Designing a minibinder against a CHC2-type zinc finger protein

The surface in question is a set of strands, with neighbouring loops and stretches of helix, on a CHC2-type zinc finger domain-containing protein from Burkholderiales. Every structure and binding verdict here comes from computation, not experiment.

Target sequence: MRPRAVLHRSATPLARERLPDAQDYFNRELDTLHGRGPWRSALCPFHTERTPSLRVHVETGAFRCMACGAHGGDLIAFHMQRRNVDFKTACIALGCWTGGRRHA

Starting binder, 82 residues: FDFKEFFKIFFKLYKKLKKNPKSEEEFELFEEKMDELFDYFYYYYGGYDYYYYGDYGKKGNRRFYRLIRKFEKYFLRLKRRQ

In silico complex, binder last:
Amino acid sequence: MRPRAVLHRSATPLARERLPDAQDYFNRELDTLHGRGPWRSALCPFHTERTPSLRVHVETGAFRCMACGAHGGDLIAFHMQRRNVDFKTACIALGCWTGGRRHA
Amino acid sequence: FDFKEFFKIFFKLYKKLKKNPKSEEEFELFEEKMDELFDYFYYYYGGYDYYYYGDYGKKGNRRFYRLIRKFEKYFLRLKRRQ
């Protein structure tokens, strides 16, 4: 498995299979993606720059900015930082939240 | 992940770029090595599912992230010399 296995799987509020395609998401959220292969370069949305310093992984959603240090391992982490929201809010916005009933 | 072999190659590329900072080929190879390090980092330390649920992943990643930031500073210095 590409993700790290979790030996005990209690009811988690996350359905990662519902996450959007990482390349489609990054194309919507960022300017032009440059390069070939799974890691691409783009202007970082987390600080002001004119030279692309953000590396994004179009299969996994991992990202890192070599200039400002913003980083994460998936689209959820990216969305949390991009929109300054917590984990649950990011999962709901990305459509991967399956958690129990809340005051909805 | 073979850290000894990785850093052997990584520092070899760094030395070549110091001698020829305009080499686009050597810069691309250097970026690919940084990509490999981040692939390892997120596969073993970041995880995709559970490290961000409840914020516990931030604490577990701190030491490795500090090391990565040191190498990013070297990369930025090389990039600015181009």

Each trial mutates the working design, the best binder so far. At the outset, the model cannot place it reliably on the target.

1. Is predicted binding worse or better with F38M+F41Y? Neither; it is about the same. Both mutations replace phenylalanines in the binder's second helix, but with no dependable pose before or after, there are no contacts to interpret.

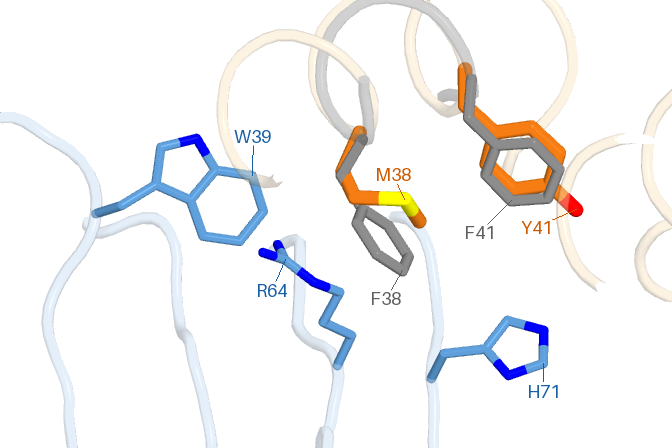
F38M+F41Y beside target Trp39, Arg64 and His71, with old side chains gray, new ones orange and target residues blue. Here and below, any dashes link polar atoms that lie close in one sampled model; the text follows the consensus of the predictions, so the two can differ.

2. In the model, does Y53L+K79Q tighten or loosen the complex? It loosens it. The binder gives up a loop aromatic and a positive charge in its third helix, but its placement remains too uncertain to say why that hurts.

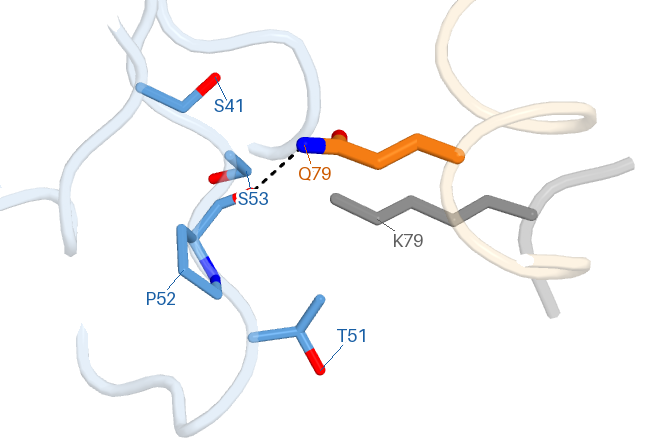
K79Q with target Ser41, Thr51, Pro52 and Ser53.

3. True or false: with F38M+Y65L, the binder is predicted to bind less well than the working design? True. Aromatic rings in the second and third helices become aliphatic side chains, again without a trustworthy pose to explain the decline.

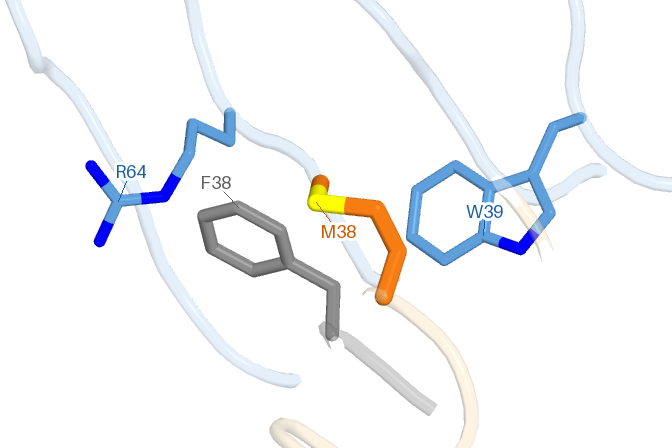
F38M with target Trp39 and Arg64.

4. Is G47K+Y51D positive, negative or null for predicted affinity? Positive, most likely. A credible pose emerges, in which binder Lys47 makes a backbone hydrogen bond to target Arg16 and binder Asp51 rests against target Phe87. Neither contact obviously needs the new charges, and either loop mutation could be responsible. Both are carried forward.

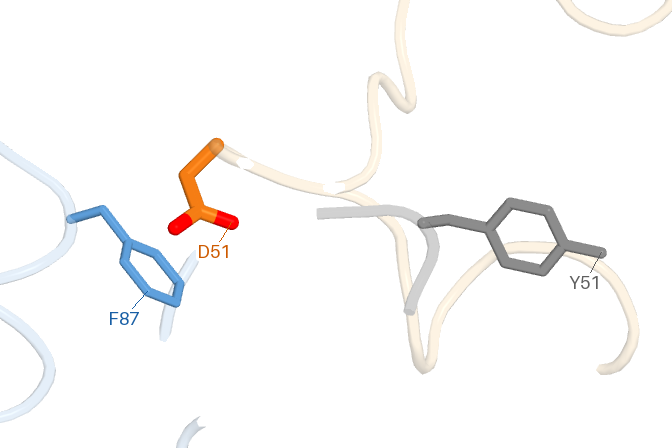
Y51D near target Phe87, with the old binder laid onto the new pose.

5. What is the modelled binding consequence of E31W+Y42F? A large improvement. In the second helix, binder Glu31 only grazed the target, whereas Trp31 lies across target Ser41, Ser53, Arg55 and Met66, a patch that plausibly suits a broad ring. Binder Phe42 gives up the tyrosine's hydrogen bond to the backbone of target Phe63 and sits against target Thr60, Ala62 and Gly73. The binder shifts, losing the salt bridge from its Asp35 to target Arg64, while its Glu28 and Glu32 pair with target Arg55 and Arg36 respectively. Both mutations stay and share the credit.

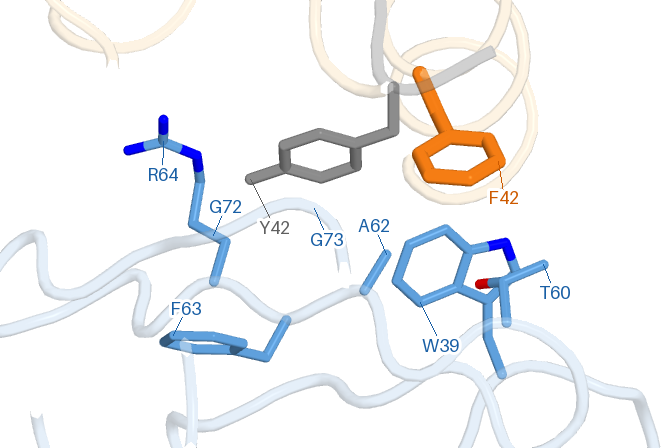
Y42F with target Trp39, Thr60, Ala62, Phe63 and Gly73.

6. What is E32K+Y56K likely to do to binding? The prediction is a sharp drop. Binder Glu32 loses its salt bridge to target Arg36, and a lysine there may be repelled by the nearby arginines. In the loop, binder Lys56 also abandons the tyrosine's contact with target His71 and Gly72. Either loss could matter.

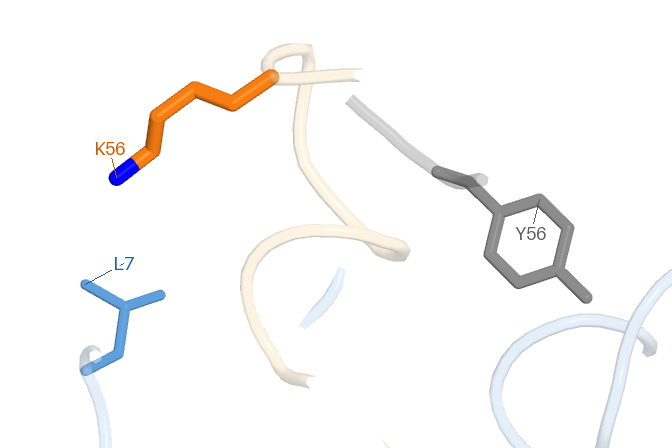
Y56K near target Leu7, with the old binder laid onto the new pose.

7. Is computed binding worse or better with E72S? Better. In the third helix, binder Glu72 paired with target Arg64 and leaned on target Met66; Ser72 instead hydrogen-bonds to that methionine's backbone. The pose adjusts, so that binder Asp35 regains target Arg64 and binder Phe64 and Ile68 reach target His71. The shorter side chain may let the helix settle more snugly. Ser72 joins the working design.

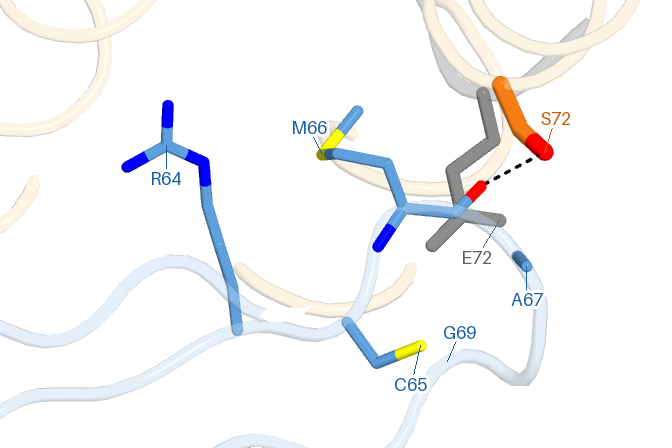
E72S with target Arg64, Cys65, Met66 and Ala67.

8. Does W31T+Y48T tighten or loosen the modelled complex? It loosens it greatly. Of the target patch beneath binder Trp31, threonine reaches only Arg55, and binder Glu28 loses its salt bridge to that arginine. Binder Tyr48, in the loop, merely brushed target Met1 and Arg2, so the missing tryptophan is the likelier cause.

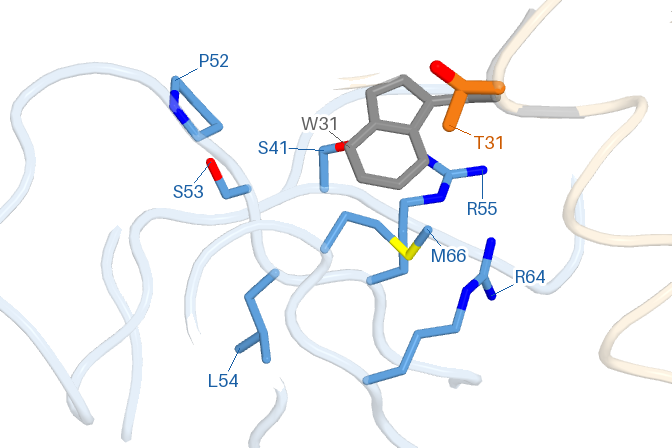
W31T with target Ser41, Ser53, Arg55 and Met66.

9. True or false: F38M+D49G leaves the binder with weaker predicted binding than the working design? True, and by a wide margin. Binder Met38 keeps the phenylalanine's contact with target Met66 but trades target Arg64 for Trp39 and Arg55. Binder Gly49 cannot keep the aspartate's salt bridge to target Arg16. The pose moves, and this trial cannot apportion the blame.

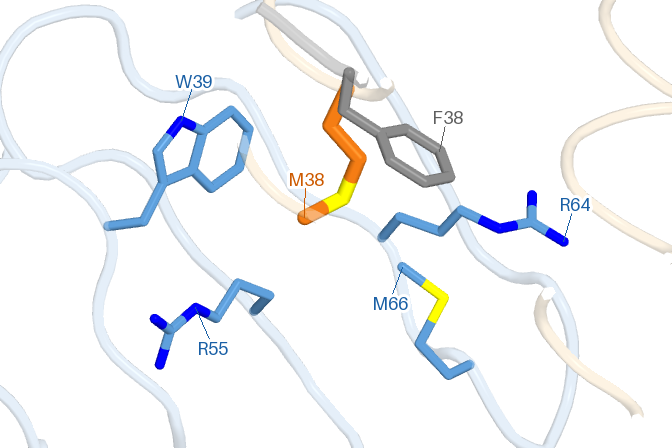
F38M with target Trp39, Arg55, Arg64 and Met66.

10. How does Y74V+L76V rate for expected affinity: positive, negative or null? Strongly negative. Binder Leu76 sat against target Ala67, while the shorter Val76 only skims target Met66. Binder position 74 has no lasting target contact with either side chain. Valine is a poor helix former, so the pair might also unsettle the third helix.

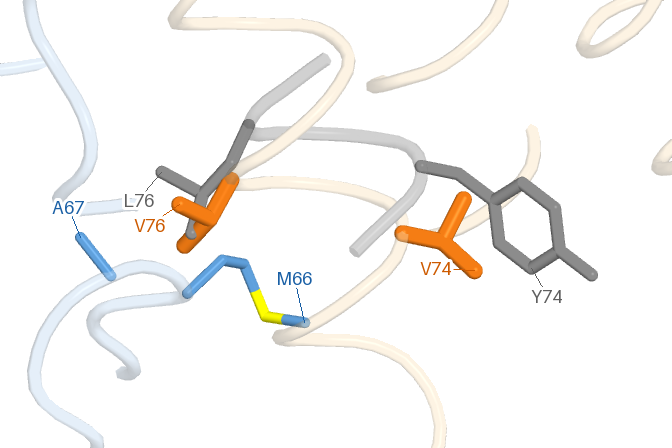
Y74V+L76V with target Met66 and Ala67.

11. What is the predicted effect of Y48T+F75Y on binding? Decline. Binder Thr48 loses a faint contact with the start of the target chain. In the third helix, binder Tyr75 keeps the phenylalanine's packing on target Ser53 and Met66 and adds hydrogen bonds to target Ser53 and the Pro52 backbone. Yet the binder shifts and its Trp31 leaves target Ser41, so accommodating the hydroxyl may cost more than it returns.

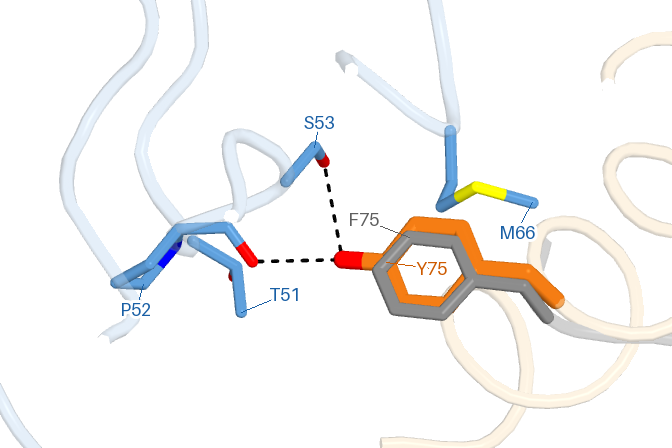
F75Y with target Pro52, Ser53 and Met66.

12. What is D51E+Q82K expected to do to binding? Likely nothing. Binder Asp51 and Gln82, both in loops, lose marginal contacts with target Phe87 and Thr51 respectively. The pose shifts and binder Tyr56 meets target Asp74, Ile76 and Ala77, with no net benefit.

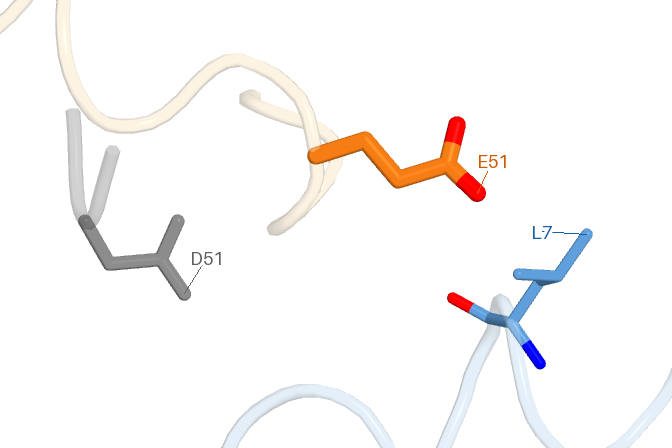
D51E near target Leu7, with the old binder laid onto the new pose.

13. Does the model make binding worse or better with W31I+D51N? Far worse. Binder Ile31, like threonine before it, reaches only target Arg55, and binder Glu28 again loses its salt bridge. Binder Asn51 gives up little at target Phe87. The inference is that position 31 needs a broad side chain, and hydrophobicity alone is insufficient.

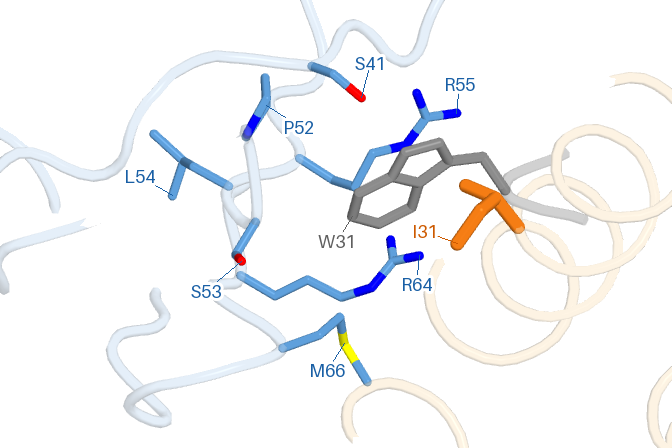
W31I with target Ser41, Ser53, Arg55 and Met66.

14. Does Y48T alone tighten or loosen the computed complex? Neither; it is essentially unchanged. The binder's light touch on target Met1 and Arg2 appears dispensable, which points to W31T and F75Y as the damaging mutations in trials 8 and 11.

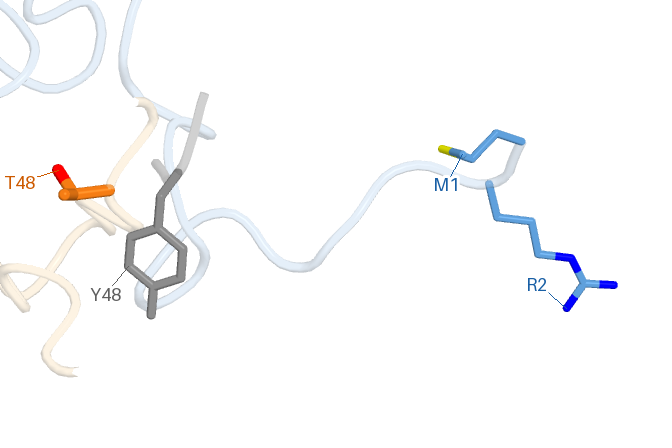
Y48T with target Met1 and Arg2.

15. True or false: with E25L+K58I, the modelled binder no longer binds as well as the working design? False; it binds about as well. Binder Leu25, in the second helix, forfeits the glutamate's salt bridge to target Arg36, and loop position 58 stays clear of the target. Binder Glu32, which also pairs with that arginine, may suffice, or new contacts such as binder Tyr50 on target Phe87 may compensate.

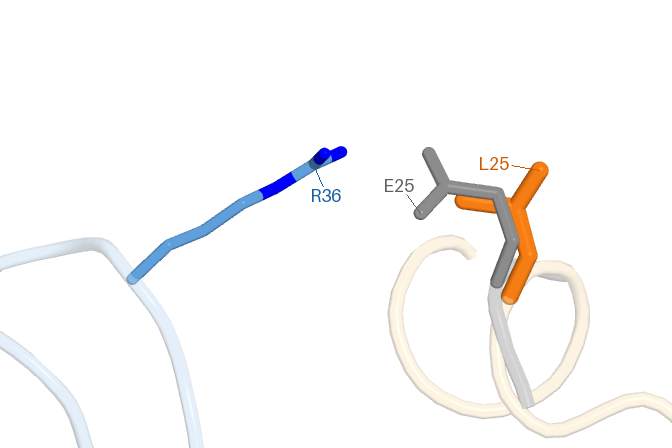
E25L with target Arg36.

16. Would you rate E32Y+K58A positive, negative or null for predicted affinity? Very negative, most likely. The model can no longer place the binder reliably. Binder Lys58 had no stable target contact and tolerated isoleucine, so suspicion falls on losing the salt bridge between binder Glu32 and target Arg36, as in trial 6.

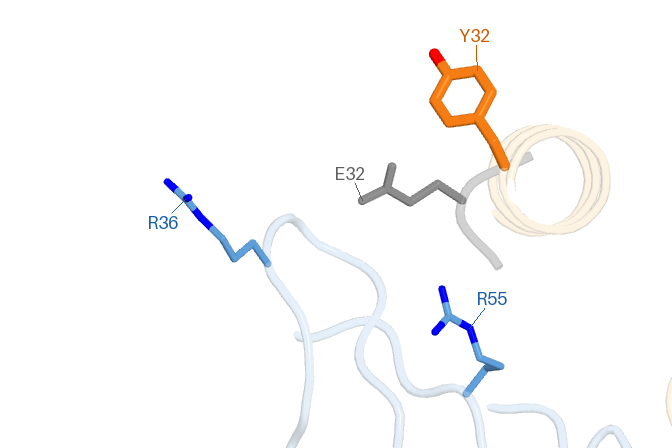
E32Y with target Arg36 and Arg55.

17. What is the computed binding consequence of N61M+F64H? A steep decline. Binder Asn61, in the loop, made a backbone hydrogen bond to target His71, and binder Phe64, in the third helix, lay against it. Neither replacement holds on, and binder Ile68 also leaves the histidine as the pose shifts. This cluster seems important, although the two mutations cannot be separated.

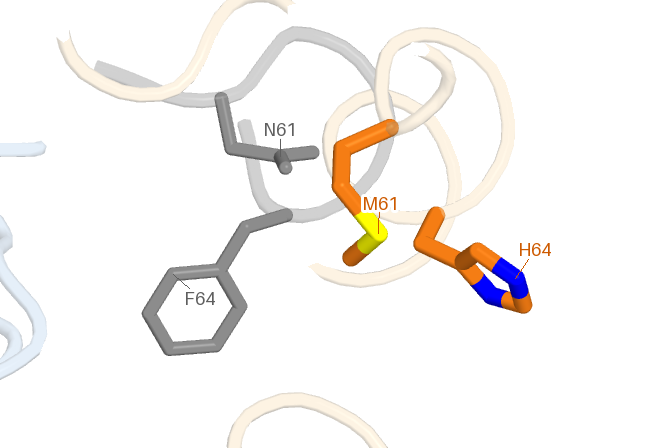
N61M+F64H, with the old binder laid onto the new pose and no target residue close enough to draw.

18. What is L29M+Y65F likely to do to modelled binding? Little or nothing. Binder position 29, in the second helix, only brushes target Arg36 either way. Binder Phe65 leaves target Gly69 but stays against target His71, suggesting that the tyrosine's hydroxyl is unnecessary.

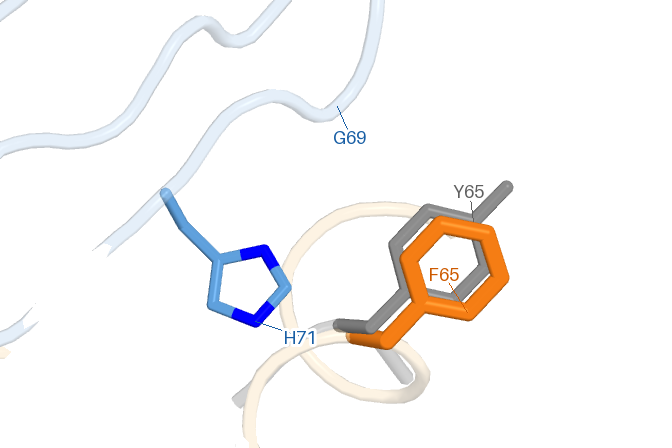
Y65F with target Gly69 and His71.

19. Is predicted binding worse or better with D49G alone? Much worse. The binder loop loses its salt bridge to target Arg16, and glycine may also make it floppier. As the pose shifts, binder Glu28, Trp31 and Phe38 lose contacts with target Arg55, Ser41 and Met66 respectively. This mutation could by itself account for trial 9.

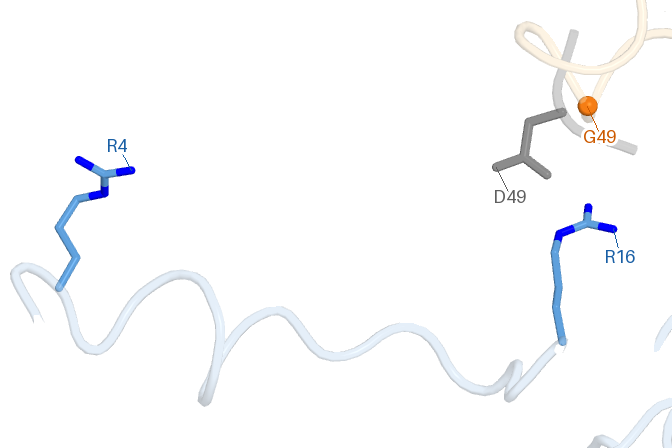
D49G with target Arg4 and Arg16.

The best design is the one from trial 7, carrying E31W+Y42F+G47K+Y51D+E72S. It has a confidently modelled interface and is predicted to bind far better than the starting binder.

Final sequence: FDFKEFFKIFFKLYKKLKKNPKSEEEFELFWEKMDELFDYFFYYYGKYDYDYYGDYGKKGNRRFYRLIRKFSKYFLRLKRRQ

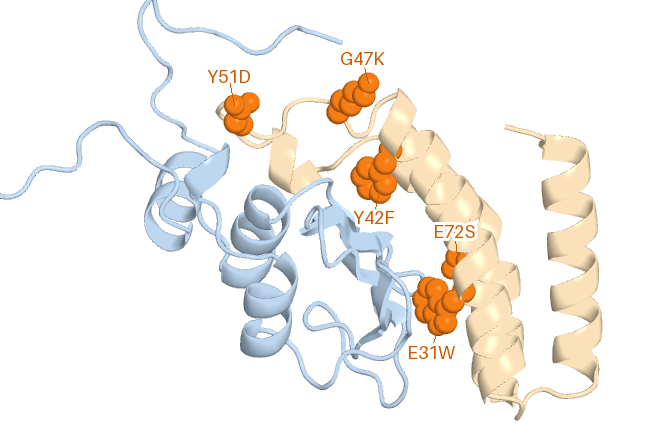
The final complex, with the target pale blue, the binder pale orange and side chains that differ from the start as orange spheres.

For this target, the predictions favor aromatic packing combined with acids that meet its arginines. Binder Trp31 covers target Ser41, Ser53, Arg55 and Met66, with binder Phe38 and Phe75 also against that methionine. Binder Asp49 pairs with target Arg16, the best isolated evidence for an acid. Binder Glu32 at target Arg36 also appears important, while binder Glu28 and Asp35 engage target Arg55, with Asp35 also reaching target Arg64.

Along the binder's third helix, the predictions favor serine over glutamate at 72, beside the backbone of target Met66. Less certainly, they favor Leu76 against target Ala67, and Asn61, Phe64 and Ile68 around target His71. Binder positions 25, 29, 48, 51, 58, 65 and 82 tolerate at least one substitution. The changes to avoid, by these predictions, are shrinking the binder's Trp31, removing its acid at 49 or 32, and adding a hydroxyl to its Phe75, even though that adds hydrogen bonds.